Student: The target is a DUF2628 domain-containing protein from Fusobacterium.

Target sequence: MDTKLYENQEILEAYIGTPDKIEWYKKTFESYNVNGIEKFSWNWSWYSFFFPFVYLTYRKCYLEAFIIWFFQTHFFMFFSLSFPFFKPIINIIFGFLCPWLVYKKYRKSIKKIERTEKEFEIQIEMAKKLGGVNVI

Starting binder: DLPPDMQKLLDAVKEVLKVIKKFQKGEDLDDPEDVIDYIRAIIELHAAFLELKKKRGGLSPQEAISLIIQIISLIIKAIKD

Folding the sequences together gives this model.
Amino acid sequence: MDTKLYENQEILEAYIGTPDKIEWYKKTFESYNVNGIEKFSWNWSWYSFFFPFVYLTYRKCYLEAFIIWFFQTHFFMFFSLSFPFFKPIINIIFGFLCPWLVYKKYRKSIKKIERTEKEFEIQIEMAKKLGGVNVI
Amino acid sequence: DLPPDMQKLLDAVKEVLKVIKKFQKGEDLDDPEDVIDYIRAIIELHAAFLELKKKRGGLSPQEAISLIIQIISLIIKAIKD
Repeated sequence: MDTKLYENQEILEAYIGTPDKIEWYKKTFESYNVNGIEKFSWNWSWYSFFFPFVYLTYRKCYLEAFIIWFFQTHFFMFFSLSFPFFKPIINIIFGFLCPWLVYKKYRKSIKKIERTEKEFEIQIEMAKKLGGVNVI
Repeated sequence: DLPPDMQKLLDAVKEVLKVIKKFQKGEDLDDPEDVIDYIRAIIELHAAFLELKKKRGGLSPQEAISLIIQIISLIIKAIKD
């Protein structure tokens, strides 16, 4: 099978680390990969819609979580205080955006693994360490 | 240069980014002590921001834009490092 490491299902399963979500992430990540090219696709996450900071922090996307939190909480408060529907519109954007951010982190993490290790079993262990979920 | 209370806010942003950078150095991105530090830094930044808003009643558009540019600059610098 002539498959790039980021397309390897065993690596993806190791990276995601949550068995009940593996099928969703497989389908979602496939939609972002157009013949090896990273392309945004419309994938909805209810958890990201309601709790984007918690979702991104749970998936160890700490910089992304901070940026989203800052703009959701403070940036738009300075510019948009008089628009009562502004927050729901922004949360709709996050519902589509946050799964894409997790994918981008996945691709970056796999690229780091490819540069660092060549043995597949070690690559699997690195995927488990770089990915997974925040247990706190 | 920014007023001292805005500089205090920027220092709090720097602390959040410092914890994020500490995560990036580690092999395991779920160290409980680092996650607690991250959440604490976020809470402290939020508190600093609310204190600034309370003291000033809000920022002028020019002050808000300047602060946001400084914060974006810090984020970009943190990404490069």

Tutor: Every structure and binding outcome here comes from prediction, and nothing is measured.

Student: The first trial makes F23L in the binder's first helix, with I42L and E44N in its second. What happens?

Tutor: Predicted affinity rises, and this design becomes the template, the base for further substitutions. Leu23 keeps the old contact with target Tyr62. Leu42 holds target Phe66 and Trp69 as isoleucine does, but also reaches Phe53, so its shape may suit this aromatic patch better. Position 44 stays off the target. The substitutions arrive together, so none earns sole credit.

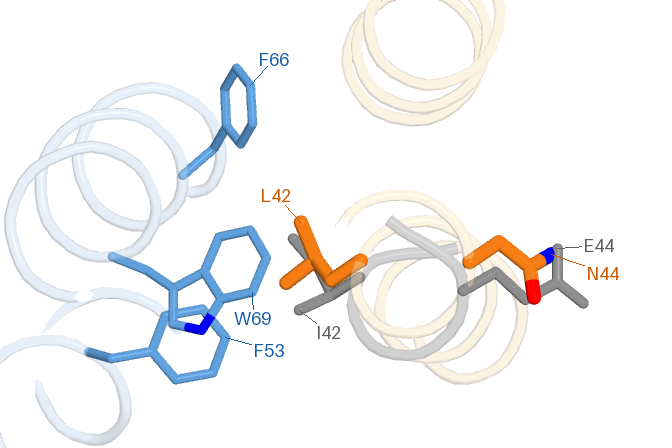
I42L and E44N with target Phe53, Phe66 and Trp69; old side chains are gray, new ones orange and target residues blue. These views use one predicted model apiece and draw its polar contacts as dashes; the discussion ignores those that don't recur across predictions.

Student: What about D28S in the first helix, with V35N, L45M and L50Y in the second?

Tutor: Against the template, predicted affinity falls. Met45 keeps leucine's partners, target Phe66 and Phe70, and position 28 remains uninvolved. But polar Asn35 gives up valine's contact with target Ile136, and Tyr50 loses leucine's with Met77. Binder Tyr38 also lets go of Phe66. Thinner hydrophobic packing may be the cost.

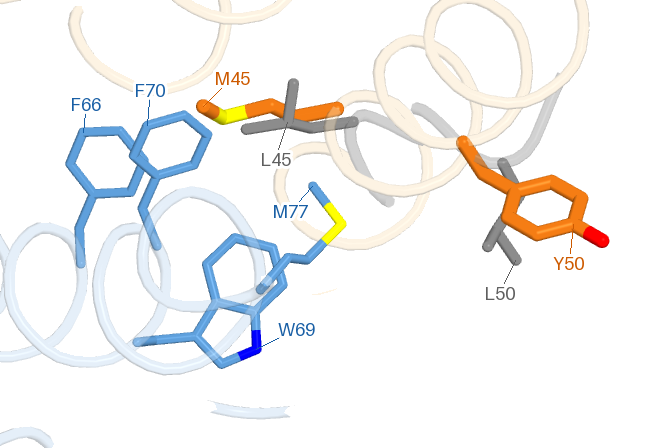
L45M and L50Y with target Phe66, Trp69, Phe70 and Met77.

Student: And D30Q in the first loop, V35A, L50F, and L67N in the third helix?

Tutor: Predicted affinity falls sharply. Gln30 trades a salt bridge with target Lys60 for a hydrogen bond to Tyr62. Small Ala35 misses target Ile136, while Phe50 still meets Met77. Asn67 loses leucine's contact with target Phe78, plausibly because an amide is a poor partner for that oily ring. Several of these losses could contribute.

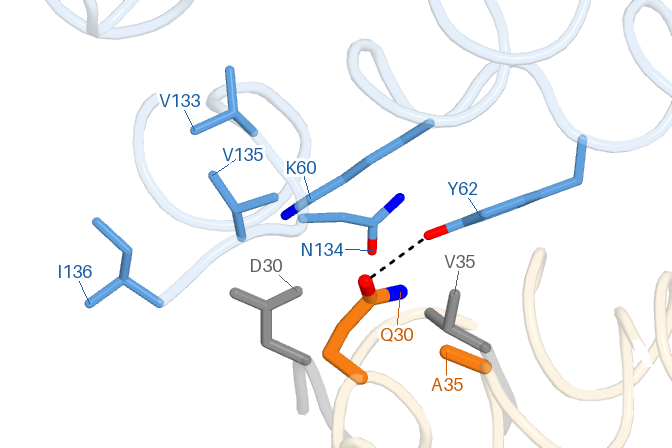
D30Q and V35A with target Lys60, Tyr62, Asn134 and Ile136.

Student: Suppose we combine D30P, V35I and Y38W with A64K in the third helix?

Tutor: That brings a fall in predicted affinity. In the second helix, Trp38 retains tyrosine's contacts with target Phe53, Tyr62 and Phe66, but not its backbone hydrogen bonds. Pro30 rests against target Asn134 instead of pairing with Lys60, and Ile35 leaves Ile136. Lys64, like alanine, touches target Phe78. The cause could be ring bulk or the changes around it.

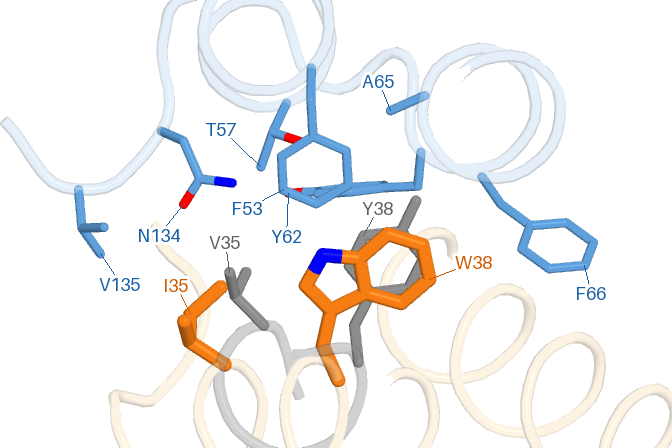
Y38W and V35I with target Phe53, Tyr62, Phe66 and Asn134.

Student: How do E27K in the first helix, F49L in the second, and A64I and I71R in the third fare?

Tutor: Predicted affinity drops steeply. Binder Phe49 lies against target His74, Met77 and Phe78, whereas the shorter leucine meets Phe70 and His74. Ile64 also misses Phe78, and Lys27 loses glutamate's faint contacts. Arg71 gives up isoleucine's hold on target Phe70, perhaps because its charge fits poorly on this hydrophobic face.

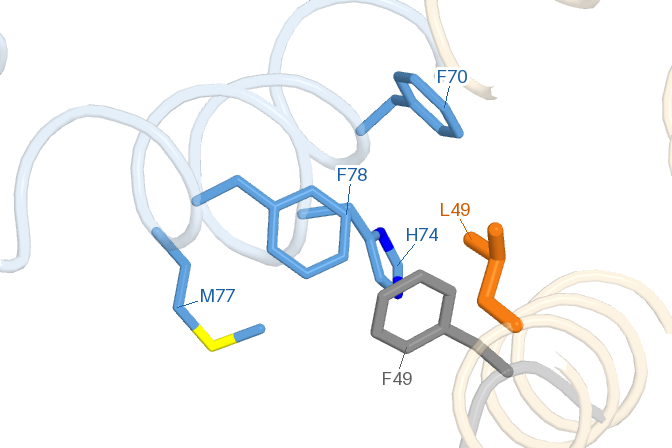
F49L with target Phe70, His74, Met77 and Phe78.

Student: Next come Q24N in the first helix, L42F, F49I, and I79V in the third.

Tutor: The fall in predicted affinity is large. Ile49, like Leu49, shifts to target Phe70 and loses Met77 and Phe78. Phe42 gains no new partner and may crowd its neighbors, since binder Tyr38 loses target Phe66 and binder Ile39 loses Phe53. Val79 loosens the contact with target Leu63, and position 24 stays marginal.

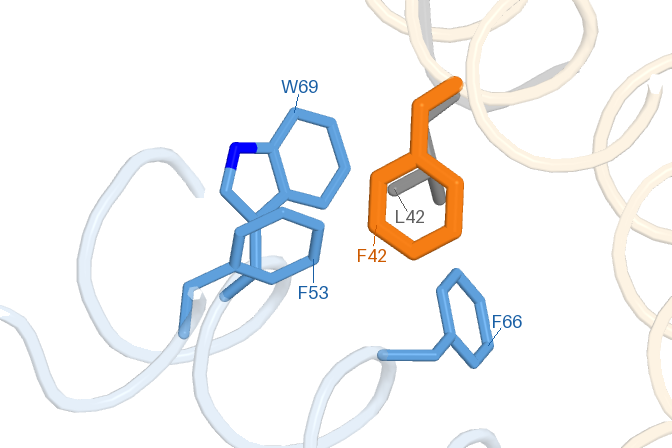
L42F with target Phe53, Phe66 and Trp69.

Student: What of A12K, D28R and L29E, all in the first helix, together with Y38F?

Tutor: Predicted affinity is essentially unchanged, and the template stays. Positions 12 and 28 remain clear of the target, and Glu29 only grazes it. Phe38 lacks tyrosine's hydroxyl and its hydrogen bonds to the target backbone at Tyr62 and Phe66, yet still nestles among Phe53, Tyr62 and Phe66. The ring seems to matter more than those bonds, so their loss alone is unlikely to explain the Trp38 result.

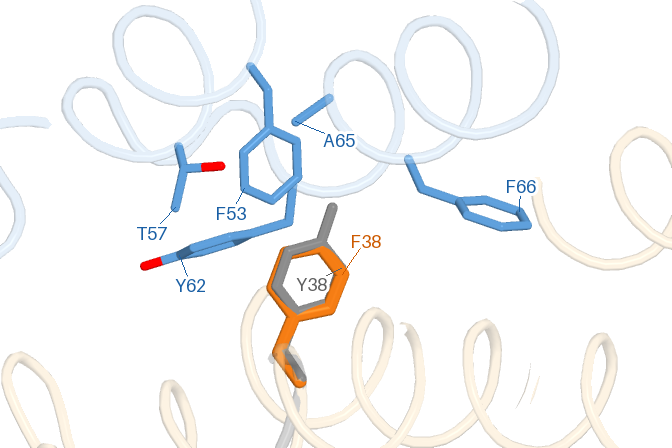
Y38F with target Phe53, Thr57, Tyr62, Ala65 and Phe66.

Student: And I20V and Q24L in the first helix, with L67H?

Tutor: Predicted affinity falls a long way, and the binder can no longer be placed reliably. In the template, Ile20 spans target Tyr62, Leu63 and Phe66, Gln24 brushes Leu63, and Leu67 meets Phe78. A shorter valine and a more polar histidine might weaken both ends of the interface, but there are no trustworthy new contacts to check.

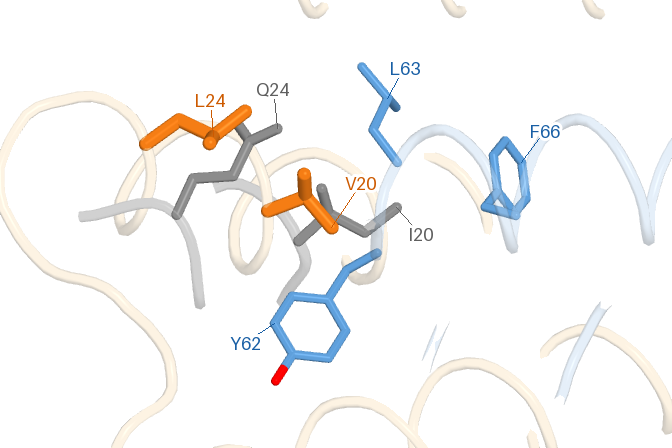
I20V and Q24L with target Tyr62, Leu63 and Phe66.

Student: Take V35I, H46Y and F49R in the second helix, and I75R in the third.

Tutor: Again predicted affinity falls heavily, and the binder shifts position. Arg49 hydrogen-bonds to target Thr73 but abandons Met77 and Phe78. Tyr46 loses histidine's hydrogen bond to target His74, and Arg75 leaves Phe66 and Ile67 for Leu63. Ile35 gains contacts, but these seem not to offset placing charges against a hydrophobic surface.

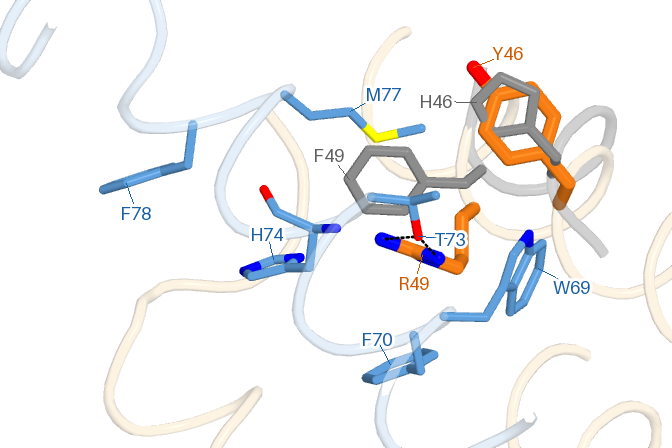
F49R and H46Y with target Trp69, Thr73, His74, Met77 and Phe78.

Student: What follows from L23F, V35T, F49M and I79S?

Tutor: Predicted affinity holds about level, so the template is kept. Met49 loses target Met77 but keeps His74 and Phe78 and adds Phe70. Its long, flexible chain may substitute for the ring by reaching Phe78, which Leu49, Ile49 and Arg49 miss. Phe23 still meets target Tyr62, Thr35 keeps Ile136 while hydrogen-bonding to Asn134, and Ser79 only skims Leu63. Binder Tyr38 loses Phe66 here too, so that loss need not be costly.

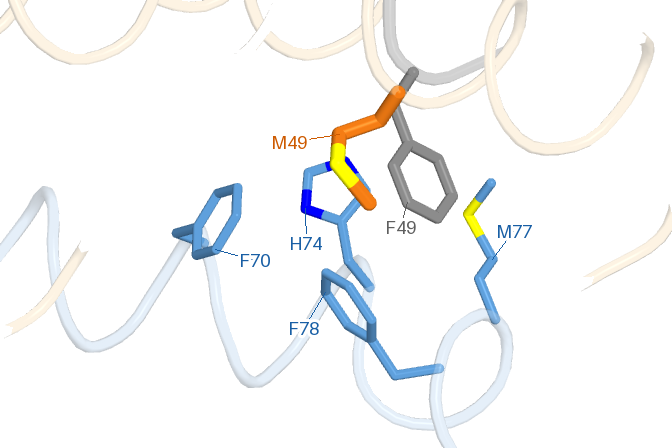
F49M with target Phe70, His74, Met77 and Phe78.

Student: How about I20Y, F49Q and I79Y, one in each helix?

Tutor: A steep fall in predicted affinity follows, with no dependable binding arrangement. Tyr20 may be too bulky for isoleucine's place beside target Tyr62, Leu63 and Phe66, and Tyr79 also adds bulk near Leu63. Gln49 is about as long as methionine but polar, which may suit target Phe78 badly. The effects cannot be separated.

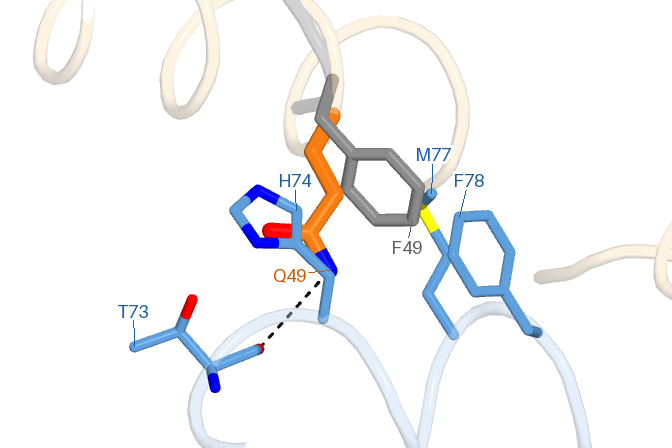
F49Q with target Thr73, His74, Met77 and Phe78.

Student: And L17Y in the first helix, alongside F49Y and I71L?

Tutor: Predicted affinity falls. Tyr17 loses leucine's contact with target Phe66, while Leu71 preserves isoleucine's with Phe70. Tyr49 keeps target His74 and Phe78 but not Met77. Nearby, binder Leu50 loses Met77, and binder Leu67 and Ile68 lose Phe78. The added hydroxyl may disturb this cluster, though Tyr17 could equally be responsible.

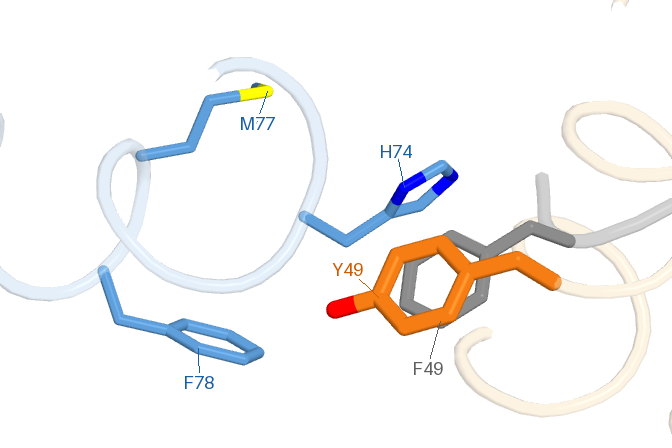
F49Y with target His74, Met77 and Phe78.

Student: What happens with I20V, L23N, Y38R and L67I?

Tutor: Predicted affinity plunges, and the modelled placement is unreliable. In the template, binder Ile20, Leu23 and Tyr38 all contact target Tyr62. Shrinking the first, making the second polar and giving the third a charge plausibly dismantles that cluster. Isoleucine's different branching at 67 might also alter the fit with target Phe78.

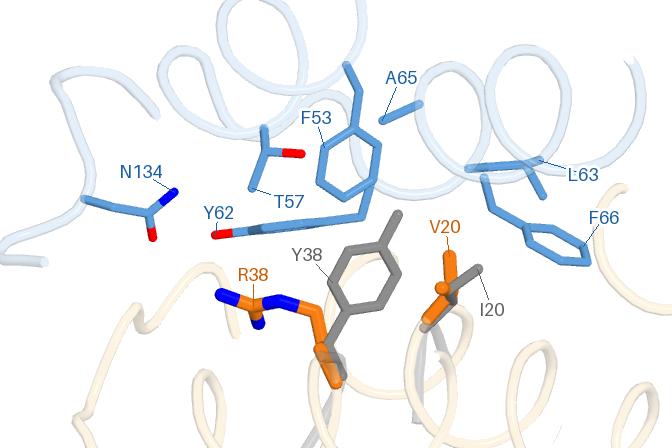
Y38R and I20V, with the variant laid onto the template's pose, beside target Phe53, Tyr62, Leu63 and Phe66.

Student: Consider A64K, I68W and I75M in the third helix, with D81N at the binder's tail.

Tutor: Predicted affinity rises, and this becomes the template. Where Ile68 meets target Phe78 and Phe79, tryptophan also spreads over Phe70, Phe71, His74 and Phe75. Met75 keeps target Phe66 and Ile67 and adds Phe70 and Phe71. Lys64 now reaches Phe79 as well as Phe78, presumably through its hydrocarbon stem, while position 81 stays off the target. Fuller coverage of the aromatic surface is the likely reason, although no substitution is tested alone.

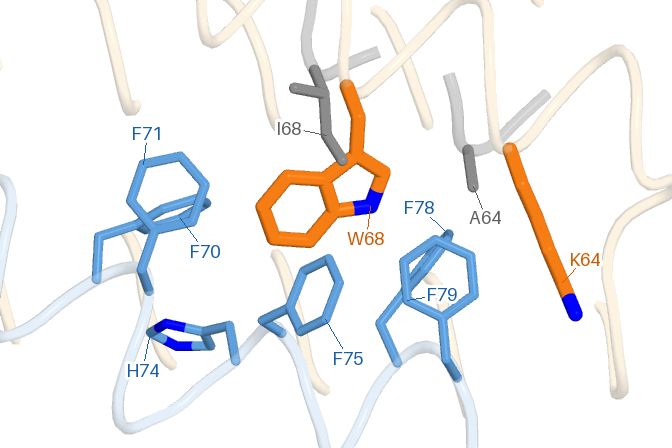
I68W and A64K with target Phe70, Phe71, His74, Phe75, Phe78 and Phe79.

Student: On that template, what do L29E, D30P and L45F do?

Tutor: They make predicted affinity fall. Pro30 touches target Lys60 but cannot form aspartate's salt bridge, and a new bridge from binder Asp28 to target Lys129 apparently does not compensate. Glu29 is marginal. Phe45 swaps target Phe66 for His74, while binder Trp68 loses His74 and binder Met75 loses Phe71, suggesting that the larger ring displaces its neighbors.

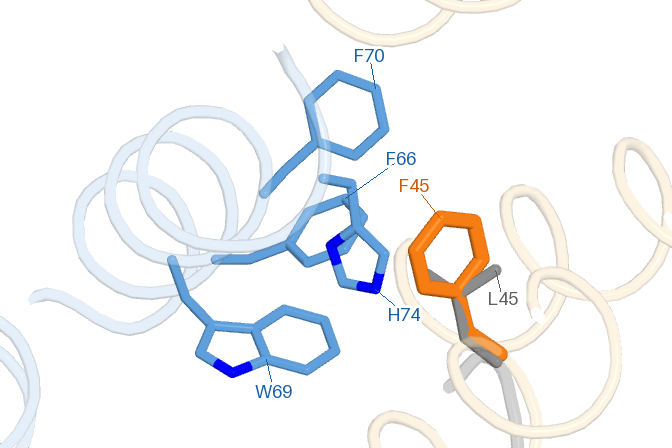
L45F with target Phe66, Trp69, Phe70 and His74.

Student: And the combination of Y38L, L42V and I79V?

Tutor: Predicted affinity falls here as well. Leu38 makes none of tyrosine's contacts, and Val42 keeps target Trp69 but loses Phe53 and Phe66. The smaller side chains probably leave this patch underfilled. Val79 trades contact with target Ile67 for a backbone hydrogen bond to Lys108, and binder Asp30 loses its salt bridge.

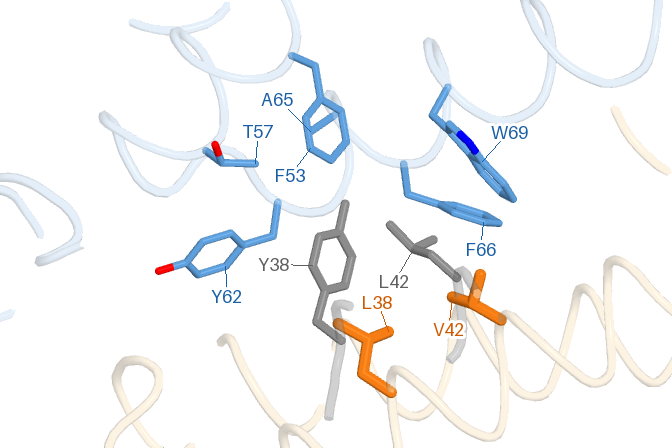
Y38L and L42V with target Phe53, Tyr62, Phe66 and Trp69.

Student: What about K64F, W68Y and I72Y, all in the third helix?

Tutor: The result is a fall in predicted affinity. Tyr68 keeps target Phe71 and Phe78 and hydrogen-bonds to the His74 backbone, but loses Phe70, Phe75 and Phe79. Phe64 has the same partners as lysine, and Tyr72 only grazes target Phe71, which isoleucine contacts steadily. Tryptophan's broad ring system seems hard to replace, though position 72 may share the blame.

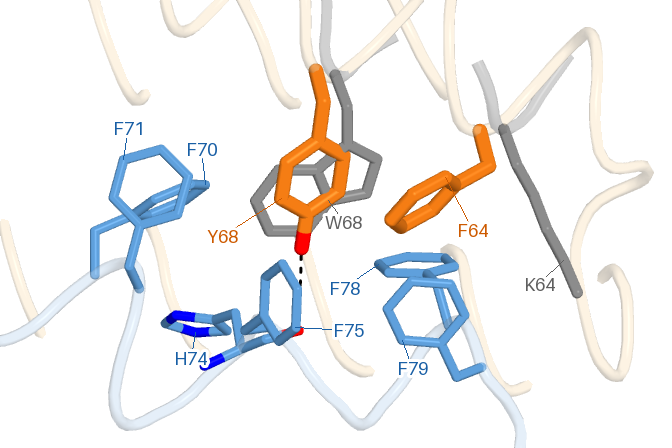
W68Y and K64F with target Phe70, Phe71, His74, Phe75, Phe78 and Phe79.

Student: So which design is best overall?

Tutor: The one carrying F23L, I42L, E44N, A64K, I68W, I75M and D81N. Its predicted affinity is far above the starting binder's, and its interface is modelled with confidence.

Final binder: DLPPDMQKLLDAVKEVLKVIKKLQKGEDLDDPEDVIDYIRALINLHAAFLELKKKRGGLSPQEKISLWIQIISLMIKAIKN

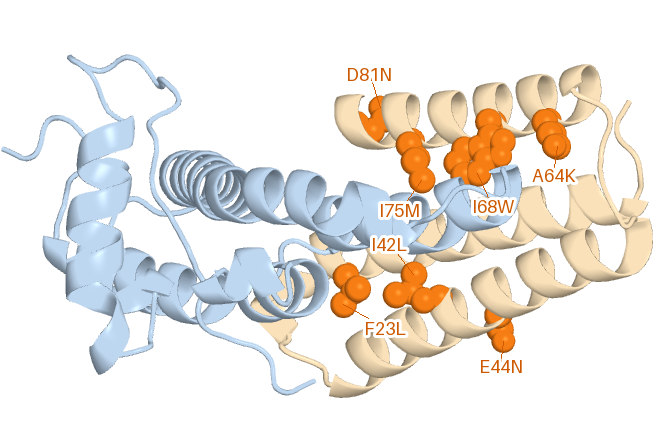
The whole final complex, with the target pale blue, the binder pale orange and side chains that differ from the start as orange spheres.

Student: What does this target want from a binder?

Tutor: The predictions favor close hydrophobic coverage of its aromatic helical face. Around target Phe53, Tyr62 and Phe66, they favor binder Ile20, a tyrosine or phenylalanine ring at 38, and leucines at 17, 42 and 45. Toward target His74 and Phe78, they favor phenylalanine at 49, with methionine apparently tolerated, and leucine at 67. Binder Trp68 and Met75 extend the coverage across target Phe70 and Phe71, alongside Ile71 and Ile72. The favored polar contacts are binder Asp30 with target Lys60, and binder His46 with target His74.

Since substitutions always come in groups, the warnings are inferences. The predictions disfavor arginine at 38, 49, 71 or 75, shorter branched side chains at 38 or 49, replacing Ile20 or Leu67, and phenylalanine at 42 or 45. A new hydrogen bond seems a poor exchange for lost hydrophobic packing.